# Tuning a minibinder against a DUF6841 domain protein

The surface covered by this 79-residue minibinder was a largely helical patch, bordered by strands and loops, on a DUF6841 domain-containing protein from Alphaproteobacteria. All structures and binding effects described here came from prediction rather than measurement.

Target, possibly one domain of the protein: MDAHMNKRDPLAALAVLLATVTSACTTMSYEAGDSAFMSCPAYQPAYQVTDAFMTTFNSKDAEAWGKTFHFPSVRIASGEVRIINGPQDLEASFPALAAQGWDRSAWASRKVVQCDATKAHMLTTFVRYRADGSEMSRFNSLYIVEKKNDRWALTARSSFAP

Starting binder: SDEERDLLRQMREVLQRYQERQRRGSGSRSDLDADIEDFKEMTRLIEEYKRAAAQNGHEPSEEFEEMMQLLQKLARPYI

Co-folded model of the target and the binder:
């Protein structure tokens, strides 16, 4: 599971986002190599949903974080298939990660690799940080963002994070 | 500090009641609701302890580290 990110300092968060967007003059895409998908209907929602996922995850609020999911949602990791049926199934993540020293997470990269009118497959790398800003770990994952009932949200993740 | 020590006491109490509830093993709705509340409380307490220790220039205490190792074991089925 992608782990933790500190609360947002608005100025620090904005500075990080500006530093990761290098082609602002002519496009709004990240330098992730996925600009061919910019006109795909799920492209912008995939970035918006995973932005909200990271923000709410870092708020350590299972209700808010749960609003970025479709339920049921699937997480494939550690040889297990876990079915997440609601925010109540997300609650234990926060103290369990905090016990490892986790404070917050951030996206190191995001790249849409398959996309259509209702679904995007996004390759991600996320980083887990301690409270002092040092890196704990980083992992690759696949995030699946999908439109259901006129709402974009996360339906599934396959993660190399245990 | 008095705040750090009080937060450690609260964490210990939450973990003890969670462990006792797991040993009884009922799986009732009220037990599930209590589990969720304990997880929420632990999240809050851990963050407050880290803040208080950082404000005082303290490393986490040995007791805190022991509780975190225990919590990792208890929460493993959820992550």
């Amino acid at each position: 599971m992608d782990a933790h990110m500190n609360k947002r300092d608005p100025l620090a968060a904005l500075a990080v986002l500006l530093a990761t967007v290098t082609s602002a003059c002519t496009t709004m895409s990240y330098e992730a190599g996925d600009s061919a998908f910019m006109s795909c209907p799920a492209y912008q929602p995939a970035y918006q949903v995973t932005d909200a996922f990271m923000t709410t995850f870092n708020s350590k609020d299972a209700e808010a974080w749960g609003k970025t999911f479709h339920f049921p949602s699937v997480r494939i990791a550690s040889g297990e298939v876990r079915i997440i049926n609601g925010p109540q199934d997300l609650e234990a993540s926060f103290p369990a990660l905090a016990a490892q020293g986790w404070d917050r997470s951030a996206w190191a990269s995001r790249k849409v690799v398959q996309c259509d009118a209702t679904k995007a497959h996004m390759l991600t790398t996320f980083v887990r940080y301690r409270a002092d800003g040092s890196e704990m770990s980083r992992f690759n994952s696949l995030y699946i963002v999908e439109k259901k009932n006129d709402r974009w949200a996360l339906t599934a993740r396959s993660s190399f994070a245990p | 500090s008095d705040e750090e020590r009080d937060l450690l006491r609260q964490m210990r109490e939450v973990l003890q009641r969670y462990q006792e509830r797991q040993r009884r093993g009922s799986g009732s709705r009220s037990d599930l609701d209590a589990d969720i509340e304990d997880f929420k409380e632990m999240t809050r307490l851990i963050e407050e302890y880290k803040r208080a220790a950082a404000q005082n220039g303290h490393e986490p205490s040995e007791e805190f580290e022991e509780m975190m190792q225990l919590l990792q074991k208890l929460a493993r089925p959820y992550i």

Every substitution was in the binder. Each variant was built on the running best, initially the starting design, and compared with it.

## 1. I36Y and L71N

With I36Y and L71N introduced, predicted affinity fell sharply. I36, in the binder's second helix, had rested against target Q88 and E91, and L71, in its third, against target P95. The variant could not be placed reliably, so either the bulkier tyrosine or the polar asparagine could have been responsible.

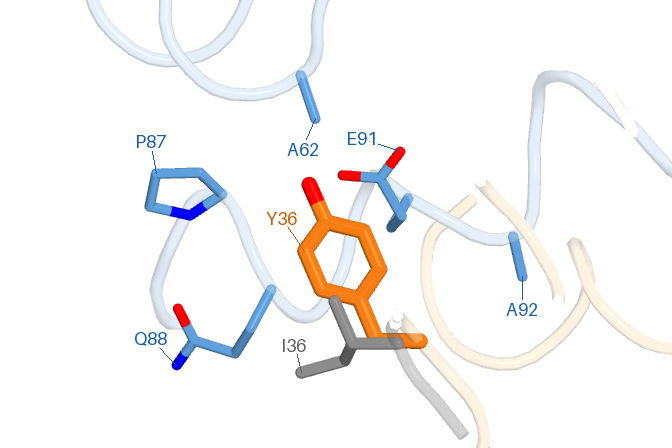
I36Y laid onto the earlier pose, with the old side chain gray, the new one orange and target residues, including Q88 and E91, blue. Here and below, any dashes link polar atoms that lie close in one sampled model; a bond that most other predictions lack is treated as absent in the text.

## 2. K40Y and A75F

The binder with K40Y and A75F was predicted to underperform the running best badly. Binder K40 had lain against target E91, while A75 only grazed target A96. No dependable pose emerged. Losing the positive charge or crowding the alanine's position were both plausible causes.

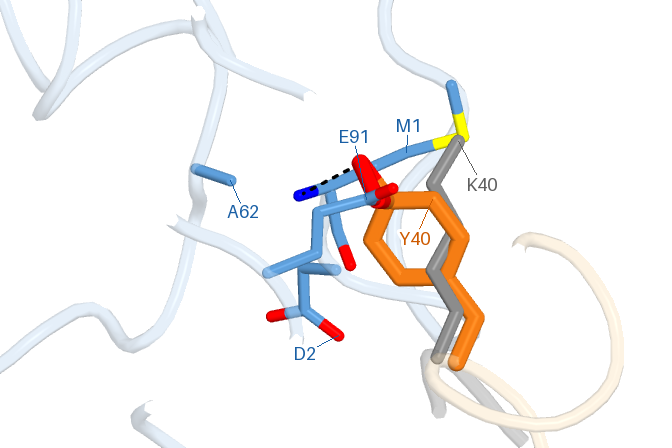
K40Y near target A62 and E91.

## 3. F39K and Y78R

In the modelled complex, the F39K/Y78R variant bound far less favorably. Binder F39 had covered target E91, A92 and P95, while Y78 touched target A92 and made a backbone hydrogen bond with target R82. Replacing both rings with flexible cations probably removed useful packing, although the pose was too uncertain to tell.

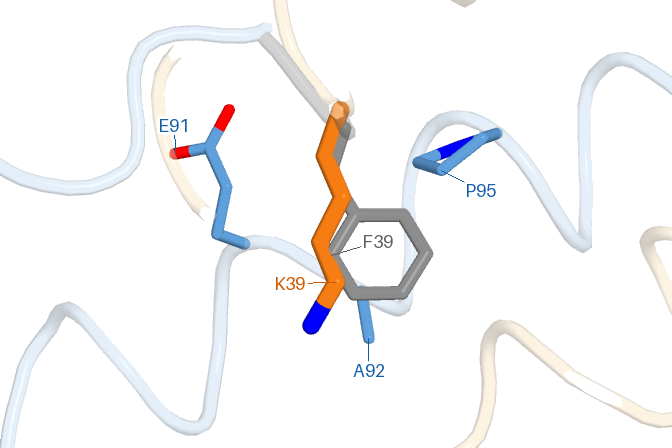
F39K beside target E91, A92 and P95.

## 4. D33N and E65Q

With D33N and E65Q, predicted binding came out stronger, and both were carried forward. Neither position, in the second and third helices respectively, touched the target consistently before or after. Elsewhere, binder K50 gained a salt bridge to target D103, while binder E47 lost one to target K60. Removing negative charge may have suited this partly acidic patch.

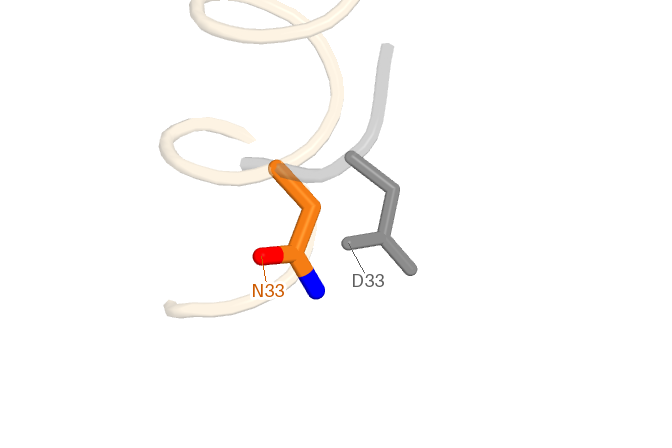
D33N, with no target residue close enough to draw.

## 5. Y78E

For the Y78E variant, computed affinity fell steeply. The tyrosine, late in the third helix, had leaned on target R82, whereas glutamate merely brushed target R75 and R82. The binder shifted, regaining its E47 bridge to target K60 but losing those contacts that tied T43 to target F94 and K50 to target D103. Even near arginines, an opposite charge apparently could not replace the ring.

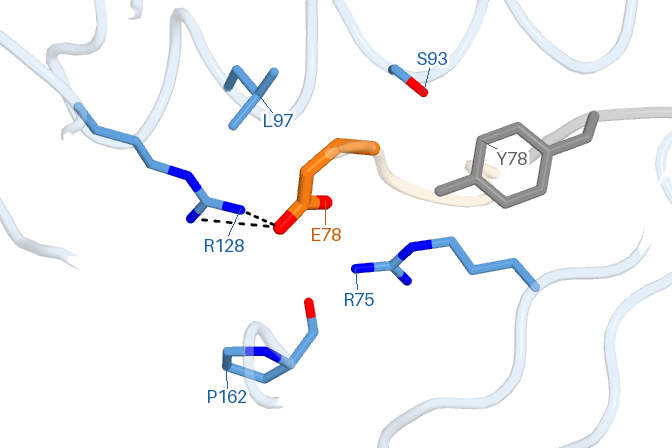
Y78E with the old binder laid onto the new pose, near target R75, S93 and L97.

## 6. N33D and Q72D

With N33D and Q72D introduced, predicted affinity dropped. Q72, in the third helix, had touched target A99 and Q100 and hydrogen-bonded to the A99 backbone. The shorter aspartate made only a hydrogen bond to target Q100. Binder position 33 stayed out of contact, but its restored charge could also have contributed.

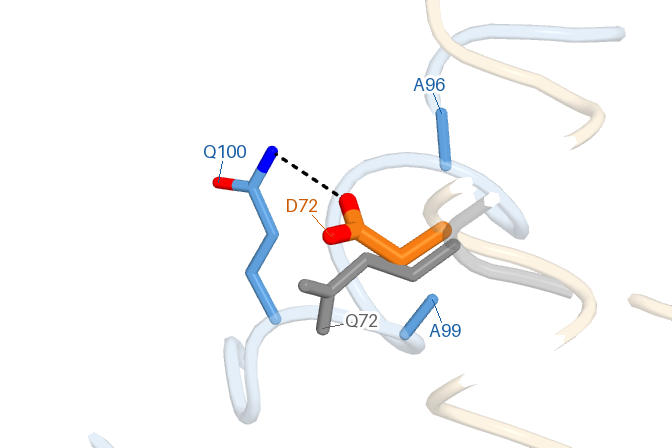
Q72D beside target A96, A99 and Q100.

## 7. V14A and Q72D

The binder with V14A and Q72D roughly matched the running best in the predictions and was not kept. Position 14, in the first helix, made no lasting contact, and D72 now only skimmed target Q100. In a shifted pose, binder L32, I36 and M42 picked up target Q88, P87 and P95, perhaps offsetting lost packing on target F94 and K60.

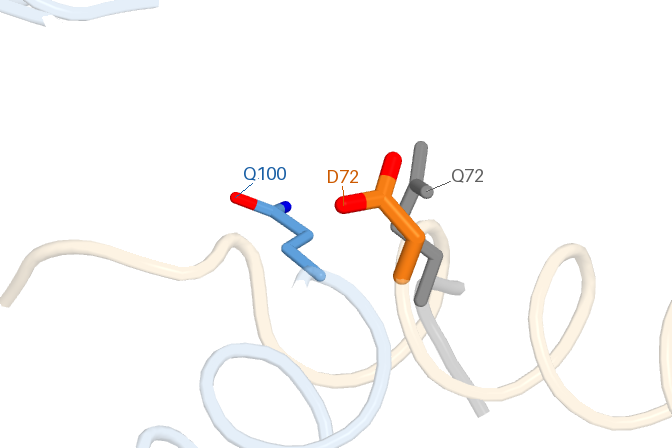
Q72D near target Q100, with the old binder laid onto the new pose.

## 8. E37P and K40R

In the modelled complex, the E37P/K40R variant bound more favorably and became the running best. Arginine kept the lysine's packing against target E91 and added a salt bridge, plausibly through its longer reach and broad guanidinium group. Binder E47 recovered its bridge to target K60, and I79 gained target A92. Position 37 made no steady contact, though the proline may have contributed indirectly.

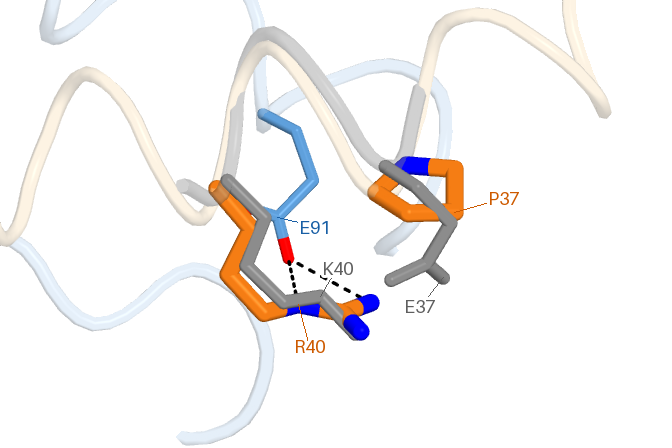
K40R and E37P, with target E91.

## 9. I36L and R40K

With I36L and R40K, predicted binding came out much weaker. Leucine still met target Q88 and E91, but lysine lost the salt bridge to E91. Binder E47's bridge to target K60 and I79's contact with target A92 went too. This supported a role for arginine, without clearing the leucine.

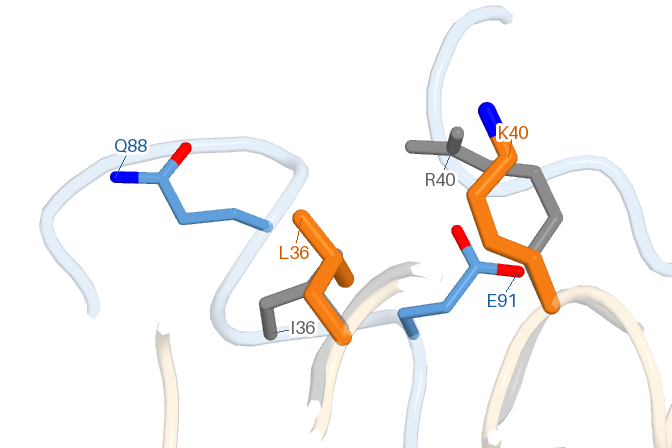
I36L and R40K against target Q88 and E91.

## 10. A53L and Q72D

For the A53L/Q72D variant, computed affinity rose, and both substitutions were retained. Position 53, in the second helix, stayed clear of the target. D72 again exchanged the glutamine's contacts for a hydrogen bond to target Q100. Since Q72D had now accompanied a loss, a tie and a gain, that bond alone could not explain the improvement.

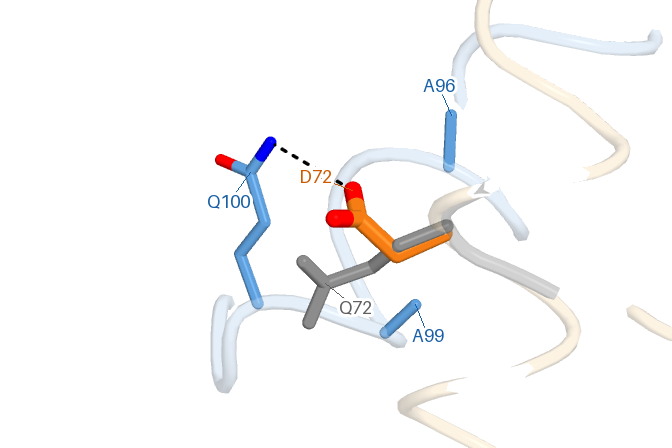
Q72D alongside target A96, A99 and Q100.

## 11. M42Y and I79E

With M42Y and I79E introduced, predicted affinity fell a long way. Binder M42 had sat against target P95, which tyrosine scarcely reached. The terminal I79 had covered target A92 and A96, and glutamate traded that for a backbone hydrogen bond with target R82. The pose moved, and binder E47 lost its salt bridge. Reduced nonpolar packing at either position was a likely cause.

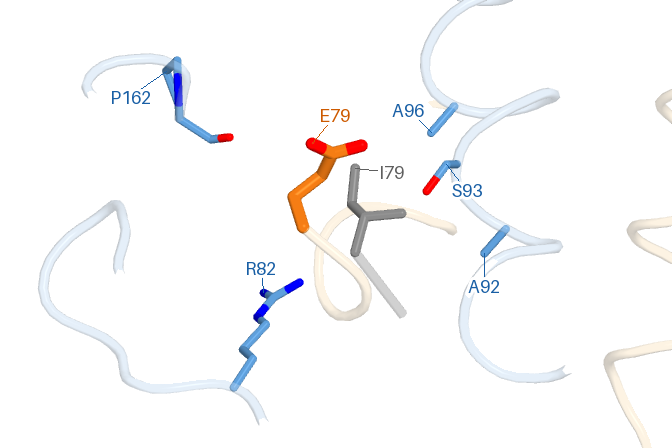
I79E near target R82, A92 and A96.

## 12. F39Y and L71S

The binder with F39Y and L71S was predicted to fall far short of the running best, and had no trustworthy pose. Binder F39 and L71 had both met target P95, with L71 also reaching target A99. Each substitution brought a hydroxyl toward this nonpolar surface, and serine also removed bulk.

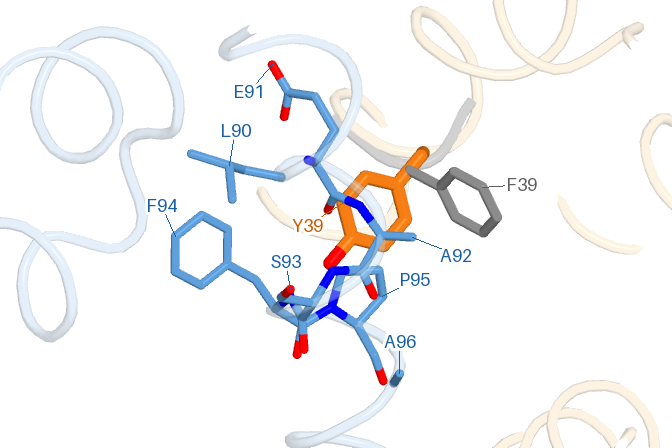
F39Y laid onto the earlier pose, near target E91, A92 and P95.

## 13. Q19E

In the modelled complex, the Q19E variant bound about as favorably as the running best and was not adopted. Neither side chain at this first-helix position engaged the target, which probably explained why the added charge mattered little.

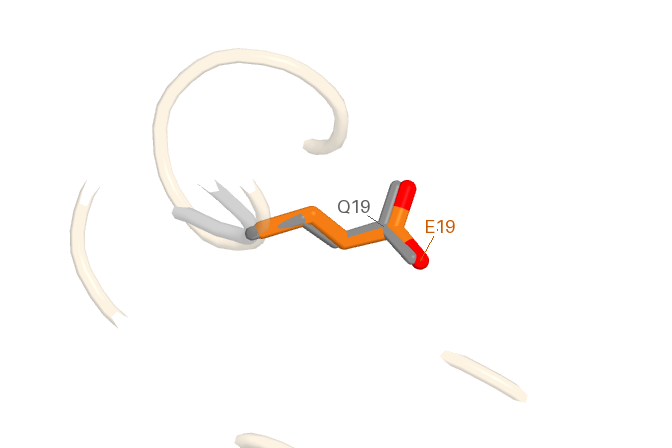
Q19E, with no target residue within drawing range.

## 14. I36H and F39Y

With I36H and F39Y, predicted binding came out far weaker. The original residues, a helical turn apart, had together covered target Q88, E91, A92 and P95. Making both more polar may have disrupted that shared surface, but no reliable pose was available to show how.

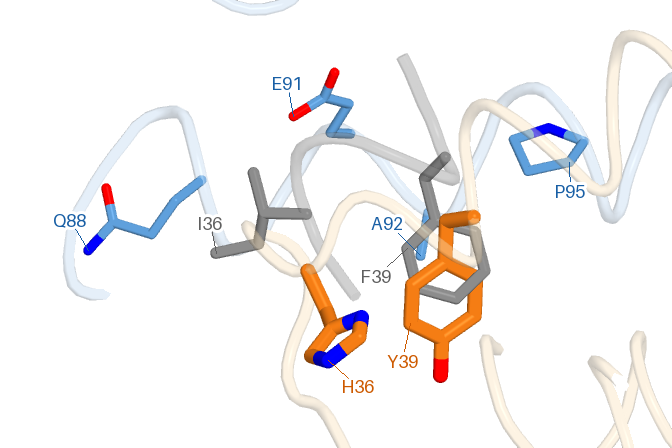
I36H and F39Y beside target Q88, E91, A92 and P95.

## 15. L71H

For the L71H variant, computed affinity dropped sharply, and the binder's placement became uncertain. This single substitution isolated the leucine that had rested on target P95 and A99. Together with the asparagine and serine variants, it suggested that this spot needed an aliphatic side chain.

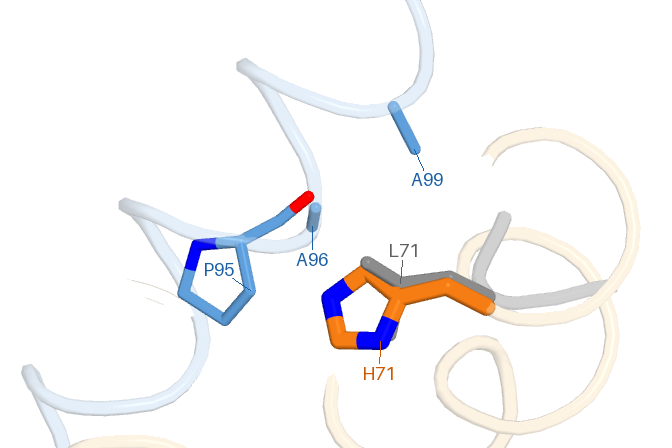
L71H laid onto the earlier pose, next to target P95, A96 and A99.

## 16. R23Q and R40D

With R23Q and R40D introduced, predicted affinity fell heavily. Position 23, in the first helix, remained out of contact. D40 still touched target E91, but the salt bridge became an encounter between like charges, the likelier cause. Binder I36 also lost target E91, and E47 lost its bridge to target K60.

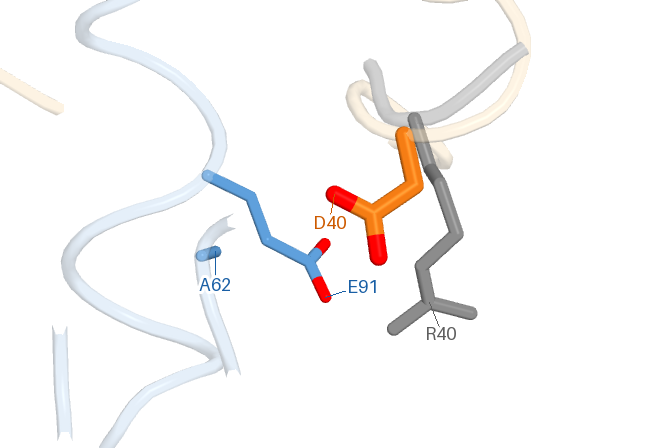
R40D near target A62 and E91.

## 17. I36F and F39Y

The binder with I36F and F39Y was predicted to underperform the running best by a wide margin. Y39 preserved the contacts with target E91, A92 and P95, but F36 lost its hold on target Q88 and E91, and binder I79 left target A92. The ring at 36 may have fitted poorly, though every variant carrying F39Y had also fared badly.

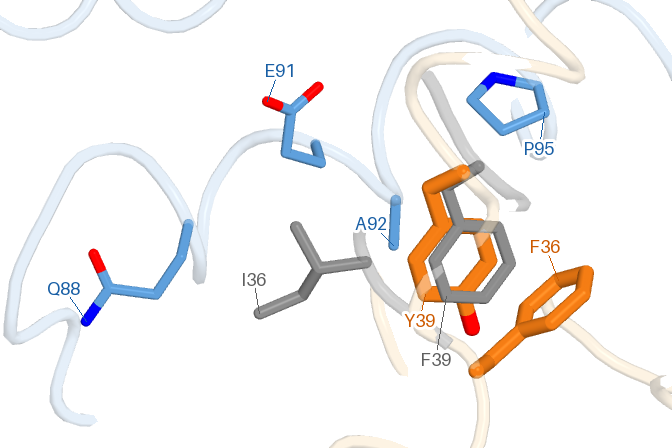
I36F and F39Y with target Q88, E91, A92 and P95.

## 18. Y18M

In the modelled complex, the Y18M variant bound more favorably and was kept. Neither residue at this first-helix position touched the target steadily, so the contacts did not explain the gain.

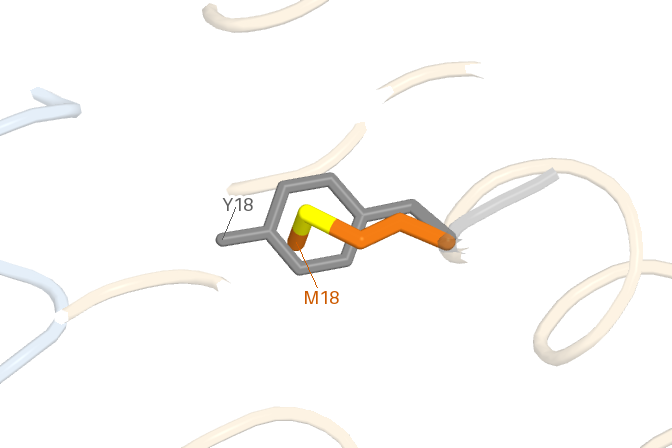
Y18M, with no target residue near enough to show.

## What the target wanted

The Y18M variant was the best overall, with a confidently modelled interface and far stronger predicted binding than the start. It carried Y18M, D33N, E37P, K40R, A53L, E65Q and Q72D.

Final binder: SDEERDLLRQMREVLQRMQERQRRGSGSRSDLNADIPDFREMTRLIEEYKRALAQNGHEPSEEFQEMMQLLDKLARPYI

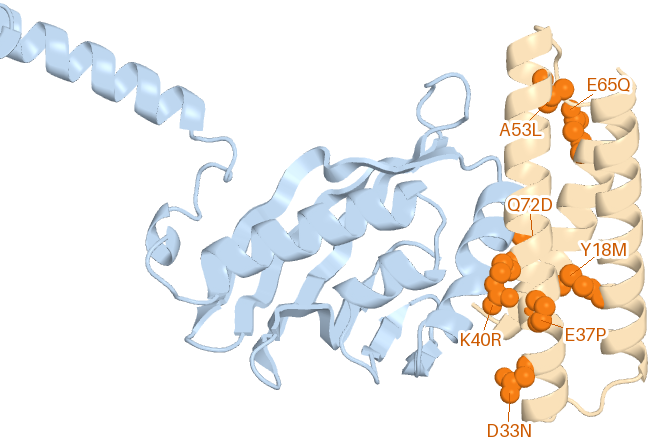
The final complex, with the target pale blue, the binder pale orange and side chains differing from the start as orange spheres.

The predictions favored a nonpolar face over the target's helical surface: binder I36 against Q88 and E91, F39 and L71 around P95, and I79 over A92 and A96, with the Y78 ring near target R82. The evidence was cleanest for L71 and Y78, each substituted alone. Around that core, the favored design paired binder R40 with target E91, and also R29 with D89, E47 with K60 and K50 with D103, although of these binder positions only 40 was varied.

The predictions argued against polar or charged replacements in the core, an acid facing target E91 and, more tentatively, any departure from isoleucine at binder position 36 or phenylalanine at 39.